# Mutations in a nanobody against an HI0074 family protein

The target was a bacterial HI0074 family nucleotidyltransferase substrate binding protein.

Target sequence: MTNTENIRWKQRFQNFEKALTVFKDRCSDVKVHPKGSKYYDAFQMALVQAFEILIELSWKVLKDYLENEGYTEVQTGKRAFRQAFQDGMIENGEVWLKALEIRNHTSHIYDVSILEDLNVFVIESFLPEVKKLHNTLQAEL

Starting nanobody, numbered sequentially along the chain: QLQLVESGGGLVQAGGSMRLSCAASRNINYIIVGWHRQAPGKQRELVAKIDRRGTDYADSVKGRFTISRDNTKNTVYLQMNSLKVEDTAVYYCAARFRGTSQLYWGQGTQVTVSS

Co-folded model of the target and the binder:
Amino acid sequence: MTNTENIRWKQRFQNFEKALTVFKDRCSDVKVHPKGSKYYDAFQMALVQAFEILIELSWKVLKDYLENEGYTEVQTGKRAFRQAFQDGMIENGEVWLKALEIRNHTSHIYDVSILEDLNVFVIESFLPEVKKLHNTLQAEL
Amino acid sequence: QLQLVESGGGLVQAGGSMRLSCAASRNINYIIVGWHRQAPGKQRELVAKIDRRGTDYADSVKGRFTISRDNTKNTVYLQMNSLKVEDTAVYYCAARFRGTSQLYWGQGTQVTVSS
């Protein structure tokens, strides 16, 4: 029995993977049900929620992983992503920092046109980045 | 945004040795780095790659070439021993992040093996 089987970041990684699956499904739902369709607004709001959950789990699993590796200055999303960028765990740090900025403001956004700009960002920029993070952490199990 | 700079190429006699270096602008600990080569009139081919899991080599260079890395210097090396005229090529350092096939390329360094 190895110590790696009970490490906190690996347990959090399972929740990250579930959130990633939901997020990918919501991205697909918004693509398949275009603006103007009966359920588009509901799918768009579900995507926003899935994004918020996923960005939170992304930085927390990174924090847990980096703490397990001995880092101490990774207690915020910004610090965790900057350290992960420095180590080559993530490719486009700017996408991650923009995702955090967007998350901080989503609870105050009711304008449908702003939400459509969000859809473009999360599908075209964030989704590829979070898939790369998933592959990097998966390789460390 | 990853920059790669190769060095160490040049002219060497058949049977000789040469070491190539690839300096990265960022830490390479969690990415995949490799060496490719392109001989005149031929397709570019993977020669060796290294990541946290280990190394892999093309059959044509196994036992003669060794890829290694120094994470403190953000540098990957290709030690080439028992060089053959057939090893003459432009050697390119390439890197990618996990989860994508998109490569970042260096500018290349010429290796010429004379008989």
């Amino acid at each position: 029995m190895t110590n790696t089987e009970n490490i906190r970041w690996k347990q959090r990684f399972q929740n990250f993977e579930k959130a990633l699956t939901v997020f990918k499904d919501r991205c697909s739902d918004v693509k398949v049900h275009p603006k103007g369709s009966k359920y588009y607004d509901a799918f768009q709001m579900a995507l926003v929620q899935a994004f918020e959950i996923l960005i939170e789990l992304s930085w927390k699993v990174l924090k847990d992983y980096l703490e397990n590796e001995g880092y101490t200055e990774v207690q915020t999303g910004k610090r965790a992503f900057r350290q992960a960028f420095q180590d080559g765990m993530i490719e486009n740090g700017e996408v991650w920092l923009k995702a955090l900025e967007i998350r901080n403001h989503t609870s105050h956004i009711y304008d449908v046109s702003i939400l459509e700009d969000l859809n473009v960002f999360v599908i075209e920029s964030f989704l590829p980045e979070v898939k790369k993070l998933h592959n990097t952490l998966q390789a460390e199990l | 945004q990853l920059q790669l700079v190769e060095s160490g190429g040049g002219l060497v006699q058949a049977g000789g040795s040469m070491r190539l270096s690839c300096a990265a602008s960022r830490n390479i600990n969690y990415i995949i780095v490799g060496w490719h080569r392109q001989a005149p009139g031929k397709q570019r081919e993977l020669v060796a790659k290294i990541d946290r899991r280990g190394t892999d080599y093309a059959d044509s260079v196994k036992g003669r070439f060794t890829i290694s890395r120094d994470n403190t210097k953000n540098t990957v090396y290709l030690q080439m021993n028992s060089l053959k005229v057939e090893d003459t090529a432009v050697y390119y350092c390439a890197a990618r992040f996990r989860g994508t096939s998109q490569l970042y390329w260096g500018q290349g360094t010429q290796v010429t093996v004379s008989s």

All structures and effects on binding described here were computed, so they are plausible estimates rather than measurements.

1. The first mutant had phenylalanine in place of the binder's Tyr30, in CDR1, and lysine in place of Arg52, in CDR2. Tyr30 had hydrogen-bonded to target Tyr65 and lain against it, Asp87, Met89, Thr136 and Glu140, while Arg52 had formed a salt bridge with Glu140. The mutant was predicted to associate far less readily than the starting design, which remained the working design. No reliable pose emerged, and the effects of the two mutations could not be separated.

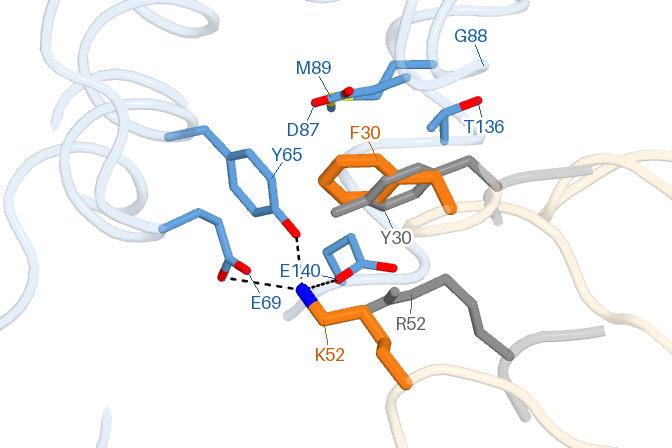
Phenylalanine and lysine in place of Tyr30 and Arg52, with old side chains gray, new ones orange, and target residues, including Tyr65 and Glu140, blue. These views use one predicted model apiece and draw its polar contacts as dashes; the discussion ignores those that don't recur across predictions.

2. Proline went in place of Arg26, a CDR1 residue that had rested on target Phe85 and hydrogen-bonded to the backbone of Phe85, Ile90 and Glu91. The modelled complex was much looser than with the working design, and its geometry was uncertain. Proline cannot donate those hydrogen bonds, and it may also have distorted the loop.

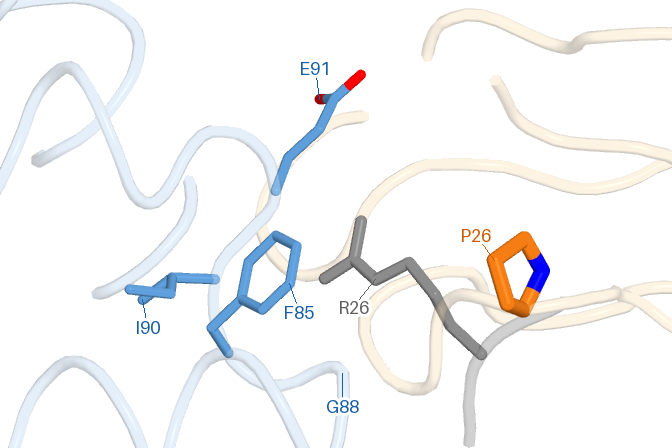
Proline in place of Arg26, overlaid on the earlier pose beside target Phe85, Ile90 and Glu91.

3. In CDR3, leucine went in place of Arg98, which had contacted Asn135, Thr136 and Ala139 on a target helix. This mutant was predicted to bind far more tightly and became the working design. Leu98 lay against target Thr136, Ala139 and Glu140, and the backbone of binder Gly99 gained hydrogen bonds to Asn135 and Thr136, although binder Tyr30 lost contact with Thr136 and Glu140. The compact nonpolar side chain probably let the loop settle against the helix.

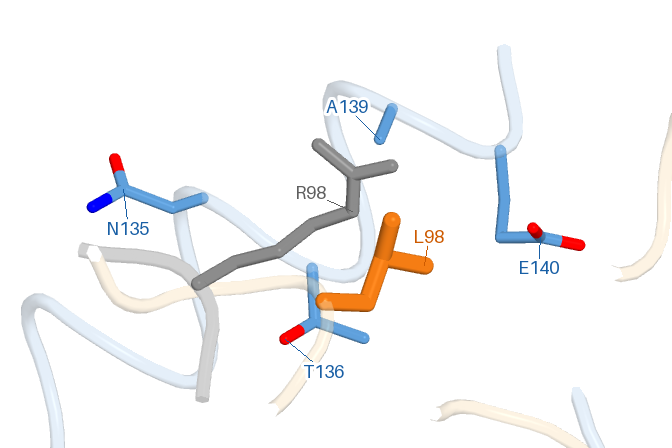
Leucine in place of Arg98, with target Asn135, Thr136, Ala139 and Glu140.

4. Further along CDR3, serine went in place of Thr100 and glutamate in place of Ser101. Thr100 had touched target Lys132, whereas Ser101 had no consistent partner. The mutant was expected to associate more readily, and both mutations joined Leu98 in the working design. Ser100 still touched Lys132, Glu101 made no lasting contact, and binder Leu98 lost its contact with target Glu140. These contacts did not explain the gain, and neither mutation was tested alone.

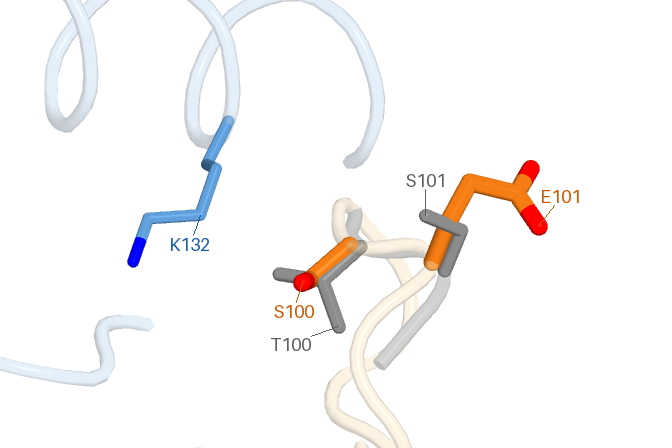
Serine and glutamate in place of Thr100 and Ser101, with target Lys132.

5. Histidines went in place of Phe97 and Gln102 in CDR3. Phe97 had lain against target Gly88 and Glu91, and Gln102 had only grazed Glu91. The predicted complex was looser than with the working design. His97 kept the phenylalanine's partners and added a hydrogen bond to the Gly88 backbone, and other contacts appeared elsewhere, but binder Arg26 lost its bond to the Glu91 backbone. That loss, or the cost of burying a more polar ring, may have outweighed the additions.

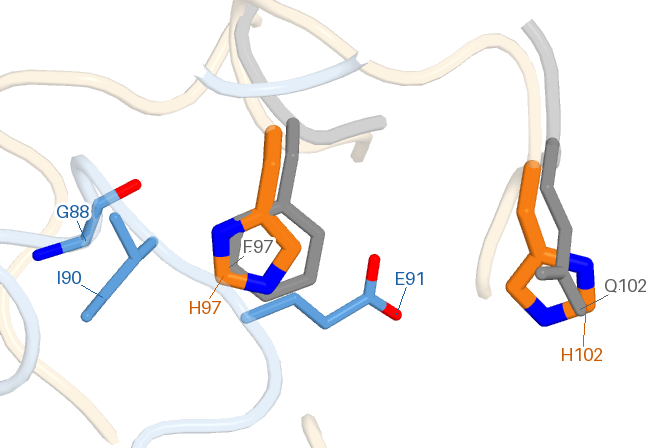
Histidines in place of Phe97 and Gln102, with target Gly88, Ile90 and Glu91.

6. The next mutant had serine in place of Arg52 and valine in place of Leu98. In the working design, Arg52 formed salt bridges with target Glu69 and Glu140, and Leu98 rested on Thr136 and Ala139. Predicted binding was much looser, with no dependable pose. Serine gave up the positive charge, and the shorter, beta-branched valine may have fitted the helix poorly. Either could have been responsible.

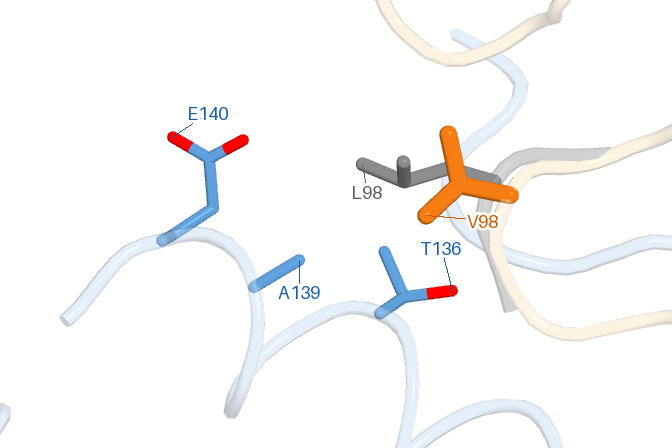
Valine in place of Leu98, with target Thr136, Ala139 and Glu140.

7. Asparagine went in place of Tyr30, and tyrosine in place of Arg53 in CDR2. Tyr30 had bonded to target Tyr65 and, in this working design, also touched Asp87, Met89 and Glu140. Arg53 had merely brushed target Ala139 and Glu140. The mutant was computed to associate far less readily and could not be placed with confidence. Asparagine was probably too short to span the tyrosine's site, though Tyr53 may have contributed.

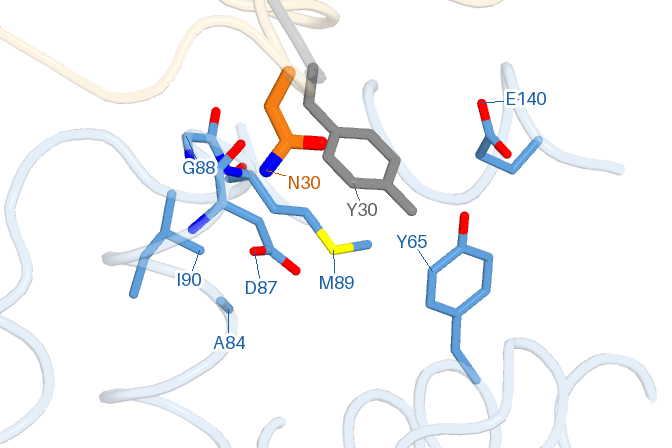
Asparagine in place of Tyr30, overlaid on the earlier pose near target Tyr65, Asp87 and Met89.

8. Serine went in place of Arg26, which had held the target backbone at Phe85, Ile90 and Glu91. The complex was predicted to be far looser than with the working design. Ser26 made no persistent contact with the target. Since serine lacks proline's backbone constraint, the two results together suggested that the arginine's reach and hydrogen-bond donors were what mattered.

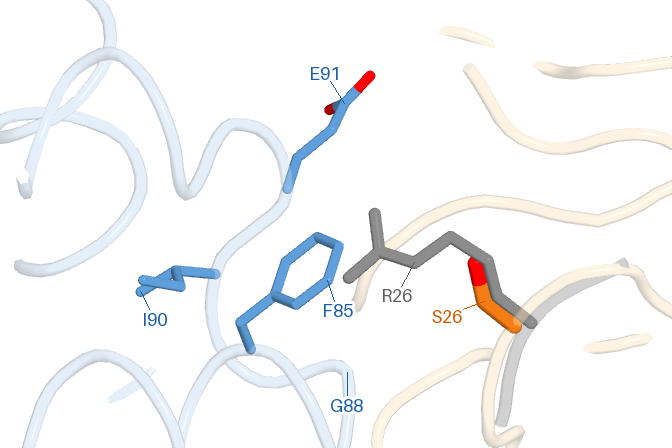
Serine in place of Arg26, with target Phe85, Ile90 and Glu91.

9. Glutamates went in place of Phe97 and Gly99 in CDR3. Phe97 had contacted target Gly88 and Glu91, and the Gly99 backbone had bonded to Asn135 and Thr136. This binder was expected to hold the target much more loosely, and no trustworthy pose was found. Glu97 may have been repelled by target Glu91, while a side chain at position 99 may have crowded the helix.

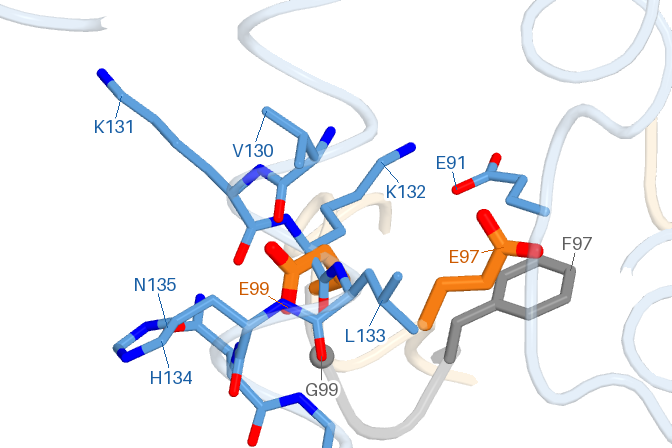
Glutamates in place of Phe97 and Gly99, overlaid on the earlier pose near target Glu91, Asn135 and Thr136.

10. Phenylalanine again went in place of Tyr30, now with glycine in place of Arg53. The tyrosine had hydrogen-bonded to target Tyr65, and the arginine had sat at the fringe of Ala139 and Glu140. The mutant was predicted to associate less readily than the working design. Phe30 kept the ring's neighbours and added target Gly88, but lacked the hydrogen bond. Gly53 had no stable partner, and binder Arg52 lost its salt bridge to target Glu69. The ring alone seemed to do part of tyrosine's job, although the glycine clouded the comparison.

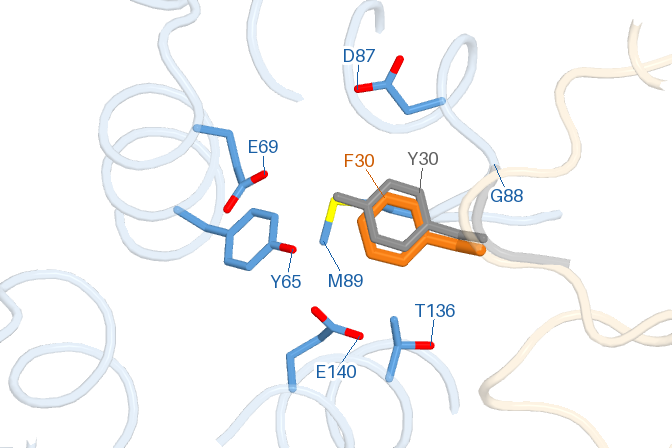
Phenylalanine in place of Tyr30, with target Tyr65, Asp87, Gly88 and Met89.

11. In CDR1, arginine went in place of Asn27 and asparagine in place of Tyr30. Both old residues had touched target Asp87, with Tyr30 also reaching Tyr65, Met89 and Glu140. The modelled complex was much looser and had no well-defined arrangement. Both mutants carrying Asn30 had now fared alike, which cast suspicion on that shared mutation without isolating it.

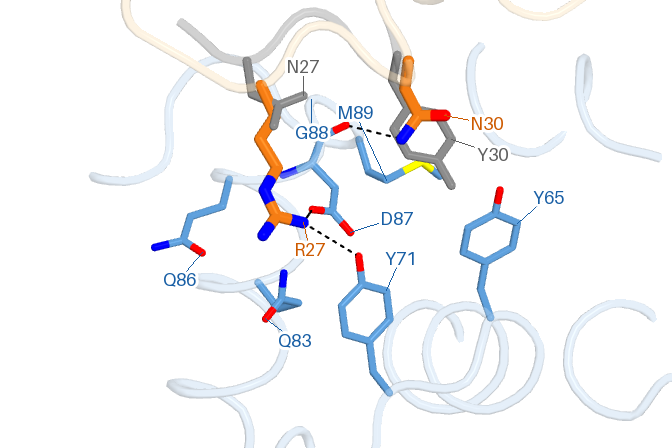
Arginine and asparagine in place of Asn27 and Tyr30, with target Tyr65, Gln86 and Asp87.

12. Valine went in place of Tyr30 on its own, replacing the ring that had lain among target Tyr65, Asp87, Met89 and Glu140. The mutant was predicted to bind far more loosely, and its position on the target was unresolved. Here the loss belonged to position 30 alone. Hydrophobicity was apparently not enough without the length to reach across the site.

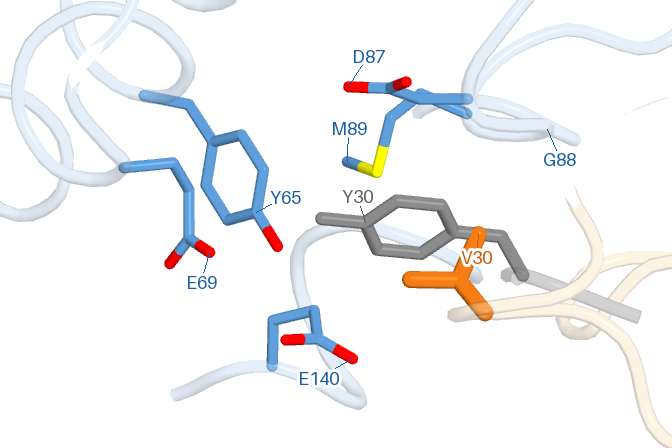
Valine in place of Tyr30, with target Tyr65, Asp87, Met89 and Glu140.

13. Histidine went in place of Asn29 and alanine in place of Tyr30. Asn29, also in CDR1, had only skimmed target Asp87, beside the tyrosine's broad footprint. The mutant was expected to associate much less readily and gave no convincing pose. Given the valine result, trimming the ring to a methyl group was the likelier cause, though His29 was not tested separately.

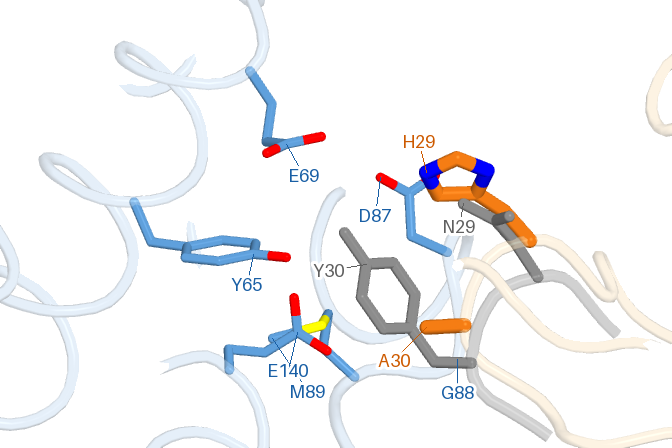
Histidine and alanine in place of Asn29 and Tyr30, with target Tyr65, Asp87 and Met89.

14. Arginine went in place of Tyr30, whose target neighbours had included the acidic Asp87 and Glu140 as well as Tyr65 and Met89. The computed complex was looser than with the working design. Arg30 kept the hydrogen bond to Tyr65 and much of the packing, and formed salt bridges with target Glu69, Asp87 and Glu140. However, binder Asn27 no longer lay against Asp87, nor binder Arg52 against Glu140. The new ion pairs perhaps failed to repay the loss of the ring and the cost of stripping water from charged groups.

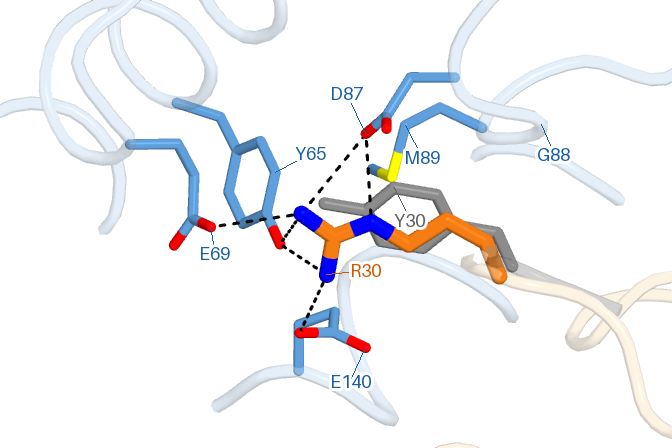
Arginine in place of Tyr30, with target Tyr65, Glu69, Asp87 and Glu140.

15. Histidine went in place of Arg26 and lysine in place of Tyr30, changing the residues that had bonded to the target backbone and to Tyr65, respectively. Binding was predicted to be far looser. His26 touched target Phe85 but made none of the backbone bonds, while Lys30 bonded to Tyr65 and paired with Glu140. Binder Asn27 gained hydrogen bonds to target Gln86 and Asp87, but binder Arg52 lost its Glu69 salt bridge and its packing against Glu140. Losing Arg26 plausibly did much of the damage, though lysine may have shared in it.

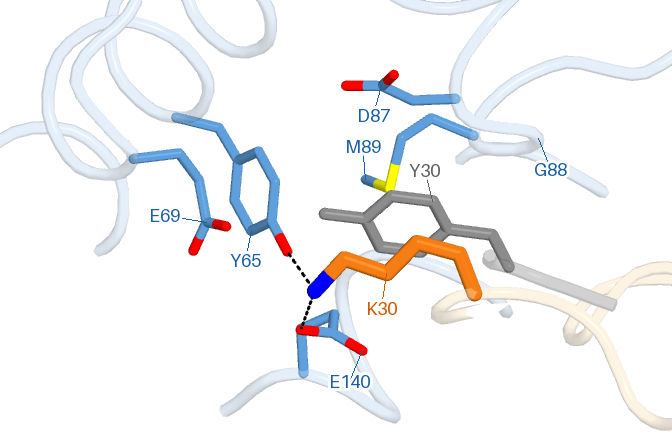
Lysine in place of Tyr30, with target Tyr65, Asp87, Met89 and Glu140.

The best design overall was the fourth mutant, with leucine in place of Arg98, serine in place of Thr100 and glutamate in place of Ser101. It was predicted to bind far better than the starting design, and its interface was modelled with moderate confidence.

Final sequence: QLQLVESGGGLVQAGGSMRLSCAASRNINYIIVGWHRQAPGKQRELVAKIDRRGTDYADSVKGRFTISRDNTKNTVYLQMNSLKVEDTAVYYCAARFLGSEQLYWGQGTQVTVSS

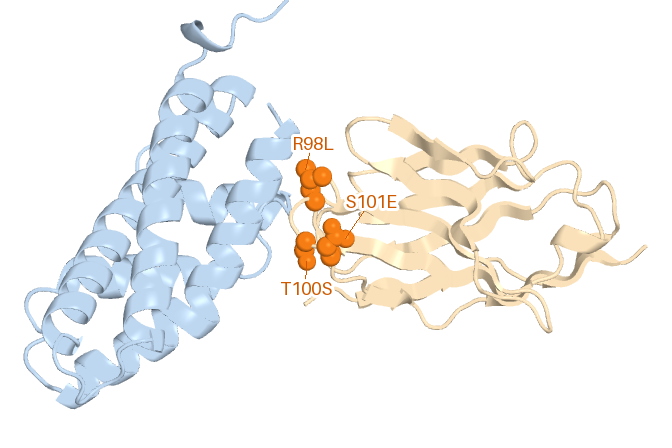
The whole final complex, with the target pale blue, the binder pale orange, and binder Leu98, Ser100 and Glu101 side chains as orange spheres.

The predictions favored a binder with arginine at 26, long enough to hydrogen-bond to the target backbone at Phe85, Ile90 and Glu91, and tyrosine at 30, offering both a broad ring and a hydroxyl for target Tyr65. Arginine at 52, facing target Glu69 and Glu140, and phenylalanine at 97, against Gly88 and Glu91, also seemed worth keeping, although neither was changed alone. Along the target helix from Lys132 to Ala139, the predictions preferred nonpolar leucine to arginine at 98, next to a glycine at 99 whose backbone could bond to the helix, with Ser100 and Glu101 favored as a pair. They disfavored shorter residues at 26, small ones at 30 and paired glutamates at 97 and 99, and even added salt bridges did not make up for losing the tyrosine at 30.